Changes to a minibinder against a RepL domain protein

The target was the plasmid replication protein RepL domain-containing protein of Streptococcus thermophilus.

Target sequence: MSKYKRKLNIKWFATTKLGIEELAKNTDFSLTSSDFRLLFYLLSKIDEDNLATLPKQKDISTEINISVRKISEGLRRLHEAKIIVKSGKPKTYFINPAFVFTLEELKF

Starting binder, 82 residues: HHLNLDDLVFIGVYDDEGHLGYVIFDAGTGKITSDITSEEAYEAVIEDLDEKIKEYGKERPELKRVFKRIKKAYKEAWKAQQ

This is the structural model for those sequences.
């Protein structure tokens, strides 16, 4: 019997393997495991308009145990792969909806 | 865009008191990758998966089946972590 029930807001998404490969072909590099962990962090902060606003990179570094240099490089790589796009607002990124689908958007 | 379930990767993410948790399930291979942040988080994710399975019911049987597969794989991942 659990002592207390924690509030967890679990967000579910889907992507395609082919969609990831097509986006990556436009770059000279492959994404690393830290790049994907950074992407998952961005997804955990996403709002209803597909925008993620990030805290200072030092705070991100502490929260997910990735160096500030790897965070900076990872944001650049995700942007070059067109997985994220600068929104025009400071520290705010638009996550490309062609890459990530909500479960309600799935059609067969 | 026509989607085949076997071409999909399902991603669940959450924040657990400043710690990123996630589940990645490849519907084509059945492989799972996860970072399960606590036993309480494990139980919350299982509860969410059960709600998804019930929600999909007979009207979205492909998703119901996938989420049953995710639940089974997630339980195995938790046991392997112990």
């Amino acid at each position: 019997m659990s002592k207390y029930k924690r509030k967890l807001n679990i967000k579910w998404f889907a992507t395609t393997k082919l969609g990831i490969e097509e986006l990556a072909k436009n770059t000279d590099f492959s994404l690393t495991s830290s790049d994907f962990r950074l992407l998952f962090y961005l997804l955990s902060k996403i709002d209803e308009d597909n925008l993620a606003t990030l805290p200072k990179q030092k705070d991100i570094s502490t929260e997910i145990n990735i160096s500030v240099r790897k965070i900076s490089e990872g944001l650049r790589r995700l942007h070059e792969a067109k997985i994220i796009v600068k929104s025009g607002k400071p520290k705010t990124y638009f996550i490309n909806p062609a890459f990530v689908f909500t479960l309600e958007e799935l059609k067969f | 865009h026509h989607l085949n379930l076997d071409d999909l990767v399902f991603i669940g993410v959450y924040d657990d008191e400043g710690h990123l948790g996630y589940v990645i399930f490849d519907a084509g291979t059945g492989k799972i990758t996860s970072d399960i942040t606590s036993e309480e988080a494990y139980e919350a994710v299982i509860e969410d998966l059960d709600e998804k399975i019930k929600e999909y019911g007979k009207e979205r049987p492909e998703l119901k089946r996938v989420f049953k597969r995710i639940k089974k794989a997630y339980k195995e991942a938790w046991k392997a972590q112990q």

All structures and effects on binding below were computed predictions, and none was measured.

Mutant 1 combined p.Gly12Leu, p.Val13Phe, p.Leu20Pro and p.Ile24Gln in the binder's strands. Gly12 had grazed target Lys11 and Trp12, while the other three had packed around target Phe40. Predicted binding verdict: much worsened. Leu12 gained packing, but Pro20 and Gln24 lost their contacts, and Phe13 lost the backbone hydrogen bond to target Lys11. Proline and polar glutamine probably suited this hydrophobic patch poorly.

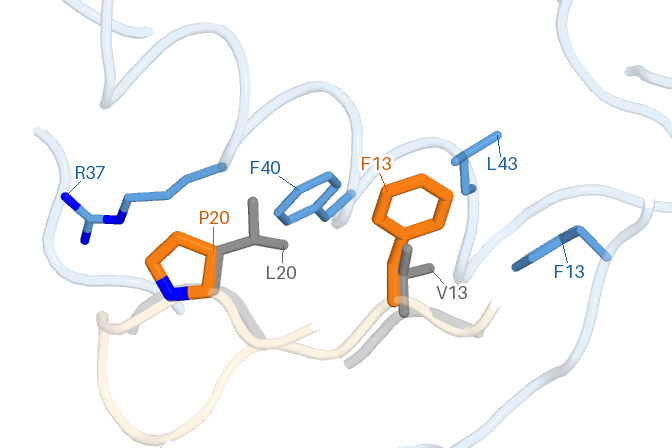
The p.Val13Phe and p.Leu20Pro changes near target Phe13, Phe40 and Leu43, with old side chains gray (overlaid on the new pose), new ones orange and target residues blue. Dashes in these pictures mark polar contacts in a single prediction; the description keeps to bonds found in a majority of the models.

Mutant 2 carried p.Glu17Asp, p.Glu40Ala, p.Val45Ala and p.Leu63Trp. Both glutamates had formed salt bridges with target Arg6, and helical Val45 and Leu63 had touched target Ile10 and Phe108, respectively. By the model's reckoning, it bound far more weakly than the current lead, still the starting design. No reliable complex emerged, so the cause remained open.

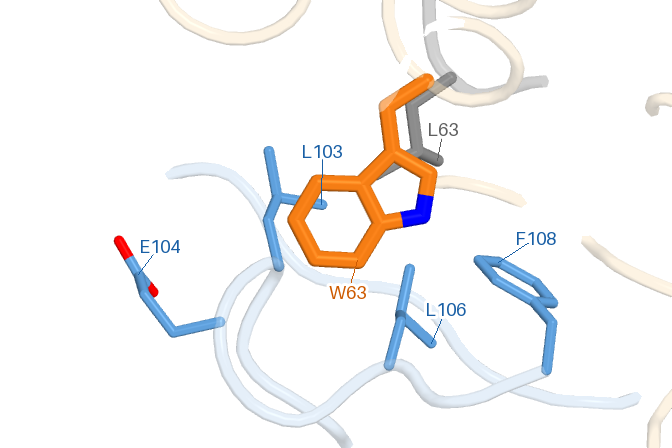
The p.Leu63Trp change, overlaid on the earlier pose, near target Leu103, Leu106 and Phe108.

Mutant 3 paired p.Gly12Leu with p.Arg60Asn. Gly12 had offered little contact, and loop residue Arg60 had hydrogen-bonded to the backbone of target Leu106. The predicted effect on binding was detrimental. Leu12 packed against target Ile10 and Trp12, but the shorter Asn60 lost the hydrogen bond, and binder Val23 and Val45 lost contacts. Either change could have been responsible.

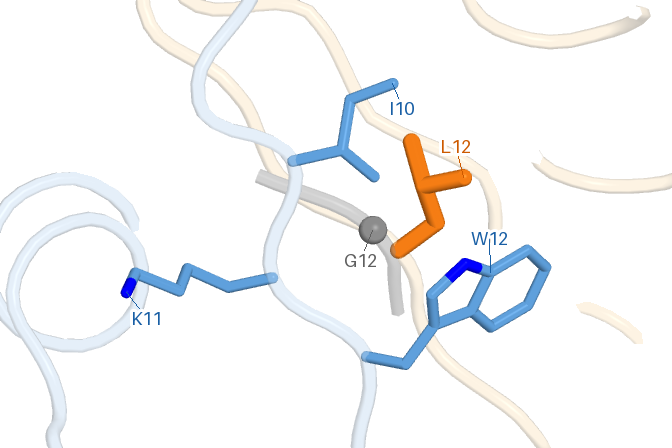
The p.Gly12Leu change beside target Ile10, Lys11 and Trp12.

Mutant 4 introduced p.Gly12Ile at the same glycine and p.Ser38Glu at a loop serine that had hydrogen-bonded to target Arg6. Binding was expected to stay about level with the current lead. Ile12 packed on target Trp12, and binder Ile11 and Val13 gained contacts, while Glu38 found no steady partner. Gains and losses may have cancelled, and neither change was kept.

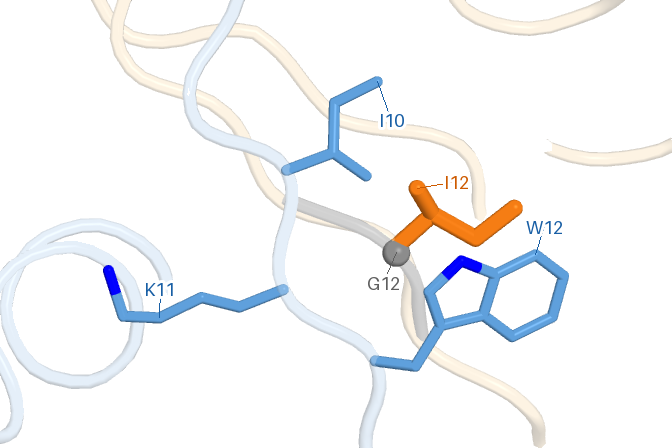
The p.Gly12Ile change beside target Ile10, Lys11 and Trp12.

Mutant 5 contained p.Glu17Leu, p.Ser38His, p.Phe67Tyr and p.Ile70Phe. Glu17 and Ser38 had engaged target Arg6. In the second helix, Phe67 and Ile70 had rested on target Trp12, with Phe67 also reaching Leu103. Computed verdict on binding: greatly worsened. The binder could not be placed with confidence. Added bulk around the tryptophan was one possible cause, and loss of the arginine's partners another.

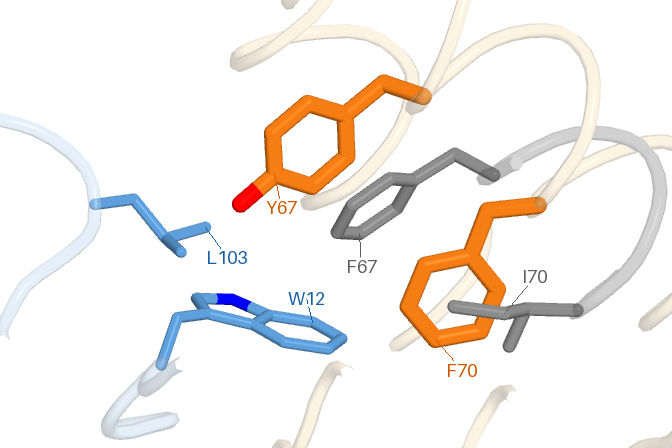
The p.Phe67Tyr and p.Ile70Phe changes near target Trp12 and Leu103.

Mutant 6 comprised p.Asp6Trp, p.Ile11Leu, p.Gly12Lys and p.Glu47Asp. Ile11 had paired its backbone with target Phe13 and packed on Phe40, and Glu47 had formed a salt bridge with target Lys5. Asp6 and Gly12 had made only glancing contact. The model judged this a much weaker binder than the current lead and gave no dependable pose. A charge beside target Trp12, or the loss of strand-favoring beta-branching at position 11, may have upset the pairing.

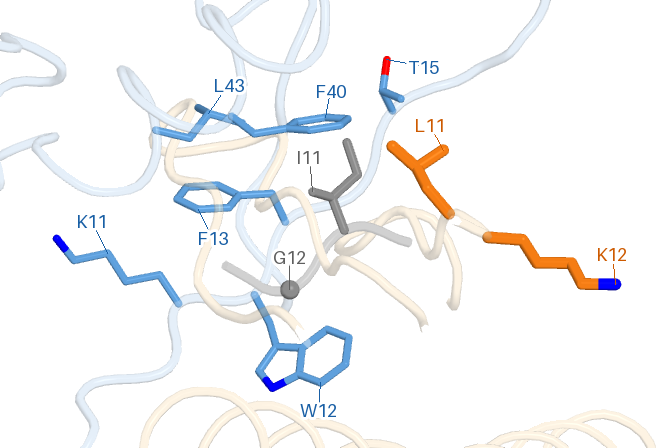
The p.Ile11Leu and p.Gly12Lys changes, overlaid on the earlier pose, near target Trp12, Phe13 and Phe40.

Mutant 7 brought together p.Gly12Leu, p.Val13Tyr, p.Glu17Pro and p.Arg60Asn. Next to the lightly engaged Gly12, Val13 had paired with target Lys11 and nestled against Phe40, Leu43 and Ser44. Glu17 had bonded to target Arg6, and Arg60 to target Leu106. The modelled effect was strongly detrimental, and the pose was uncertain. Mutant 3 had already fared worse with two of these changes, and tyrosine, like phenylalanine earlier, may have been too large for position 13.

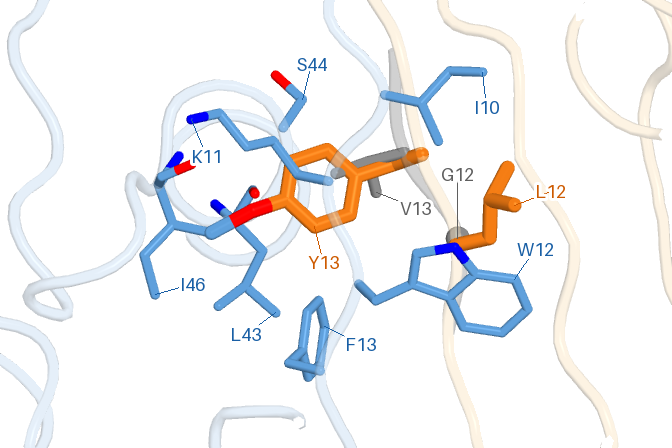
The p.Val13Tyr and p.Gly12Leu changes near target Trp12, Phe13, Leu43 and Ser44.

Mutant 8 carried p.Asp6Val, p.Asp48Ile, p.Phe67Met and p.Ile70Leu. Asp6 had brushed target Lys17. Helical Asp48 had packed on target Ile10 and hydrogen-bonded to Trp12, the tryptophan that binder Phe67 and Ile70 also touched. Binding was expected to fall far below that of the current lead. No trustworthy pose was obtained, but an isoleucine side chain could not have kept the hydrogen bond, and reshaping several of the tryptophan's neighbors may have added to the cost.

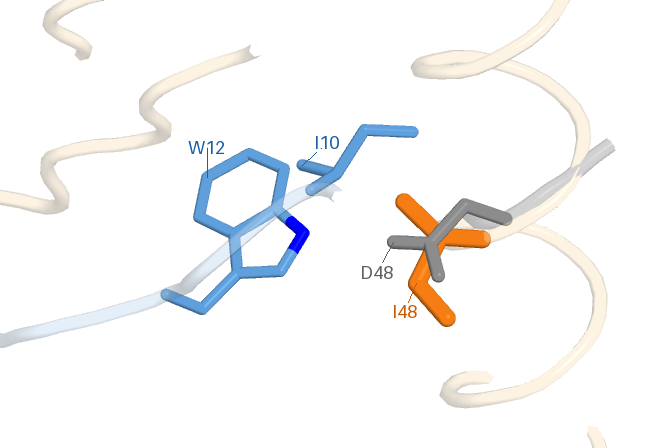
The p.Asp48Ile change, overlaid on the earlier pose, beside target Ile10 and Trp12.

Mutant 9 combined p.Gly12Val, p.His19Lys, p.Ile24Val and p.Asp48Ser. Gly12 had made little contact and His19 no steady one, while Ile24 had touched target Phe40 and Asp48 target Ile10 and Trp12. Predicted binding verdict: improved. Val12 packed on target Trp12, Lys19 grazed target Glu63, and Val24 and Ser48 preserved the old contacts. Binder Ile11 and Val13 also gained packing on target Phe13. Valine may have steadied the strand better than glycine, though no change was isolated. This became the current lead.

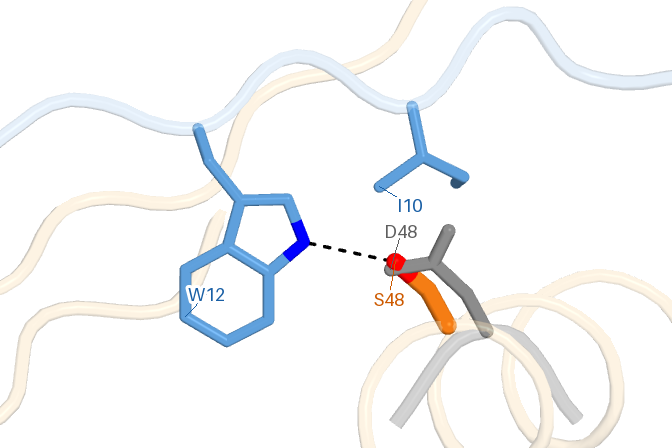
The p.Asp48Ser change beside target Ile10 and Trp12.

Mutant 10 added p.Val9Asn, p.Lys52Met, p.Arg60Met and p.Leu63Arg. Val9 had paired with and packed on target Thr15, Lys52 had lain against target Trp12 and Leu103, and Arg60 and Leu63 had contacted target Leu106. By the model's reckoning, it was a far weaker binder than the current lead, with no convincing pose. Plausible causes included asparagine's low strand propensity, the loss of Arg60's hydrogen bond and a charge against the target leucine.

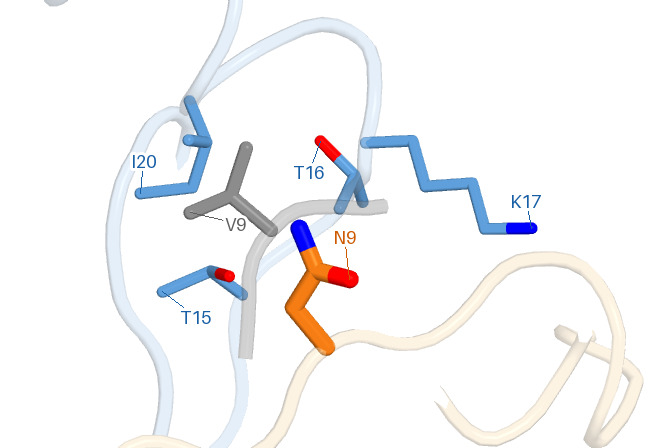
The p.Val9Asn change near target Thr15, Thr16 and Lys17.

Mutant 11 paired p.Gly18Asn with p.Ser48Asn. Loop residue Gly18 had skimmed target Glu63, and Ser48 had touched target Ile10 and hydrogen-bonded to Trp12. The computed effect on binding was neutral. Both asparagines reproduced those contacts, suggesting that position 48 accepted various small polar side chains. The current lead stood.

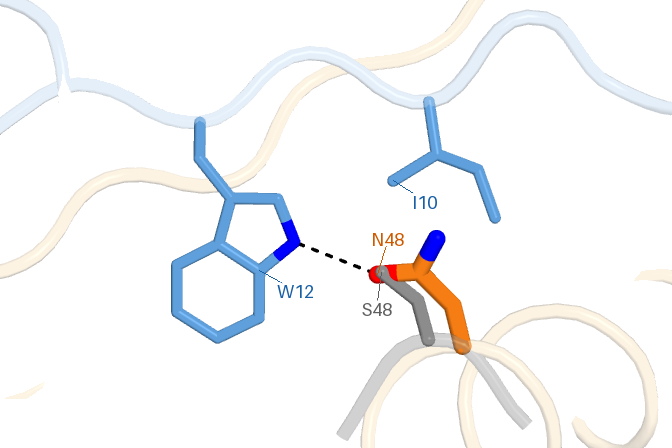
The p.Ser48Asn change beside target Ile10 and Trp12.

Mutant 12 carried p.Glu17Lys and p.Lys52Met. Glu17 had formed a salt bridge with target Arg6, and Lys52 had packed on target Trp12 and Leu103. Binding was expected to increase relative to the current lead. Met52 stayed on the tryptophan, and binder Asp7 gained contacts with target Thr16 and Lys17. Binder Lys17 put a like charge near target Arg6, which did not explain the gain. Uncharged methionine probably suited the hydrophobic site, in which case mutant 10 had suffered from its other changes. Both changes were carried forward.

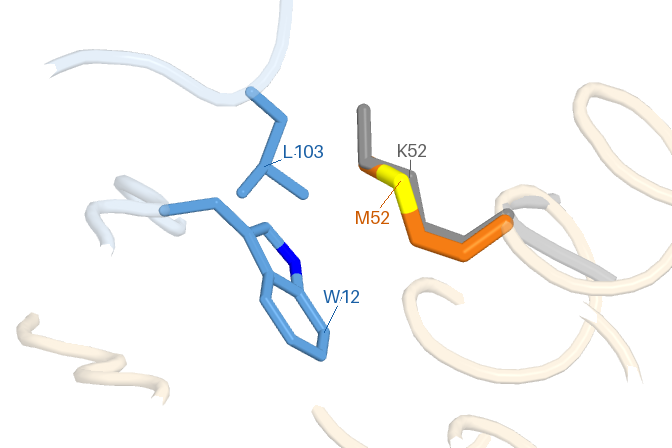
The p.Lys52Met change near target Trp12 and Leu103.

Mutant 13 lengthened two strand residues with p.Asp15Glu and p.Asp35Glu. Asp15 had sat near the like-charged target Glu63, and Asp35 had formed a salt bridge with target Arg37. Modelled verdict on binding: steady. Glu35 kept its bridge. Glu15 reached target Lys45 but also pressed against Glu63, so attraction and repulsion may have balanced. The current lead was retained.

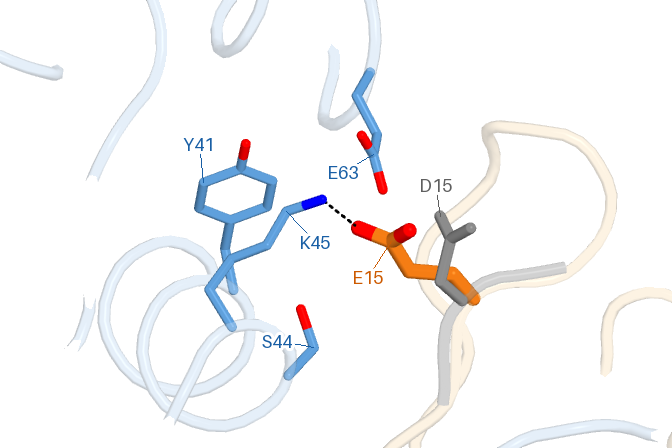
The p.Asp15Glu change near target Tyr41, Lys45 and Glu63.

Mutant 14 comprised p.Asp7Glu, p.Phe10Val, p.Asp35Leu and p.Glu51Arg. Asp7 had fitted against target Thr16, Lys17 and Leu18, and Phe10 against target Trp12, Leu103 and Leu106. Asp35 had paired with target Arg37, while Glu51 had scarcely reached target Lys7. The model rated it a much weaker binder than the current lead. Glu7 lost its packing, Val10 touched only the tryptophan, and Leu35 and Arg51 held no steady contact. Binder Val13 also lost its backbone bond, so the smaller residue at position 10 may have helped loosen the strand.

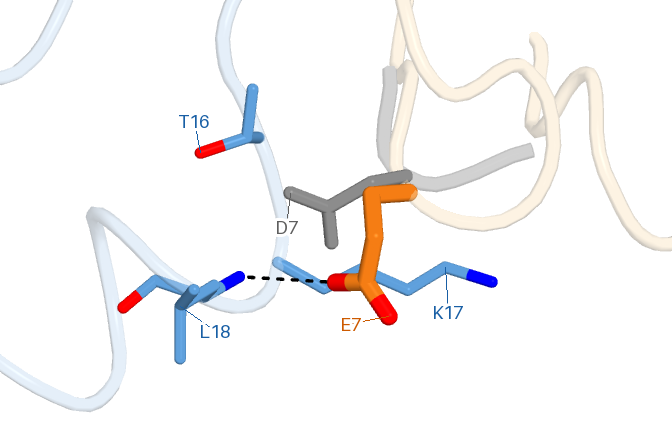
The p.Asp7Glu change beside target Thr16, Lys17 and Leu18.

Mutant 15 contained p.Val9Ala, p.Lys19Asp, p.Glu55Arg and p.Tyr56Phe. Val9 had packed on target Thr15 and Lys17, and Lys19 had grazed target Glu63. Helical Glu55 had formed a salt bridge with target Lys107, and Tyr56 had hydrogen-bonded to the backbone of target Leu103. The predicted effect was severely detrimental. Ala9 kept its backbone pairing but lost its packing, and Phe56, lacking the hydroxyl, lost contact. Arg55 bridged to target Glu104 instead, and Asp19 stayed near Glu63. The losses at both ends of the interface probably outweighed the new bridge.

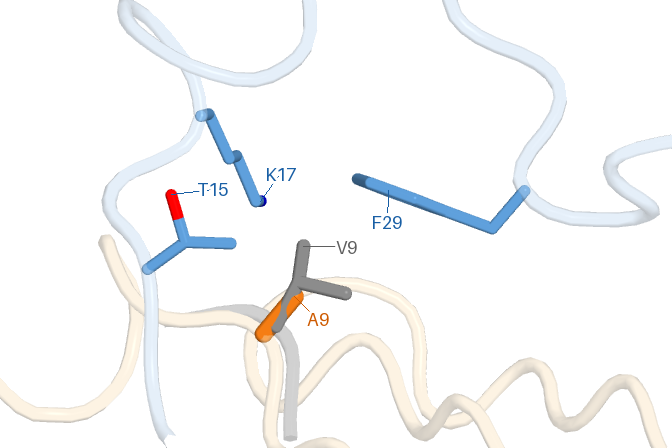
The p.Val9Ala change near target Thr15, Lys17 and Phe29.

Mutant 16 combined p.Lys31Glu, p.Asp35Glu, p.Leu49Ile and p.Lys54Glu. Neither lysine had made steady contact, Asp35 had paired with target Arg37, and helical Leu49 had packed on target Trp12. Binding was expected to increase over the current lead, and all four changes were kept. Glu35 and Ile49 retained the same partners, and Glu31 and Glu54 had none, so contacts did not explain the gain. Added negative charge may have complemented the lysine-rich target.

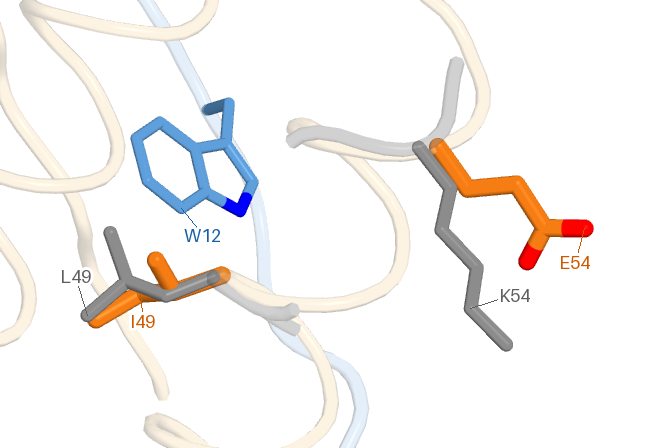
The p.Leu49Ile and p.Lys54Glu changes, shown with target Trp12.

Mutant 16, which accumulated the changes of mutants 9 and 12, was the best design overall. It was predicted to bind far better than the starting design, with a confidently modelled interface.

Final binder: HHLNLDDLVFIVVYDDKGKLGYVVFDAGTGEITSEITSEEAYEAVIESIDEMIEEYGKERPELKRVFKRIKKAYKEAWKAQQ

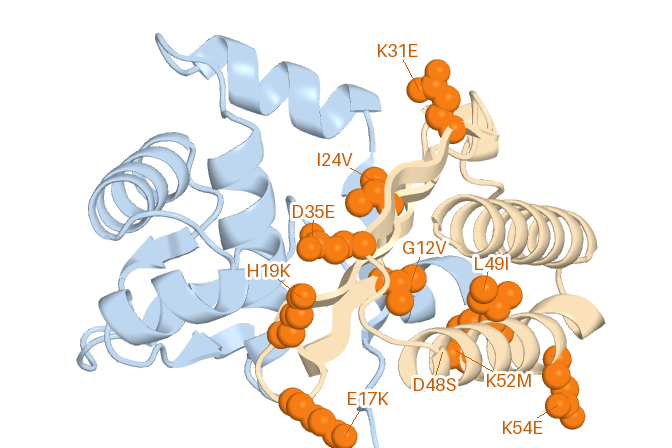
The final complex, with the target pale blue, the binder pale orange and side chains differing from the start as orange spheres.

The predictions favored a binder strand paired backbone to backbone with target Lys11 through Lys17, with beta-branched residues at binder positions 9, 11, 12 and 13. Target Trp12 and the nearby Leu103 and Leu106 were best served by hydrophobic side chains, supplied by binder Phe10, Val12, Ile49, Met52, Leu63 and Phe67, with a small polar residue at 48 hydrogen-bonding to the tryptophan. Target Phe40 was covered by binder Ile11, Val13, Leu20, Tyr22 and Val24. At the rim, the favored designs kept Asp7, hydrogen-bond donors at 56 and 60, and acids at 26, 35 and 55 facing target Lys17, Arg37 and Lys107.

The predictions disfavored mutants with aromatics at binder position 13, proline or polar residues against target Phe40, smaller side chains at 9 or 10, replacements at 63, 67 or 70, or loss of the donors at 48, 56 or 60. Because these changes always came in groups, each was a warning rather than an isolated cause.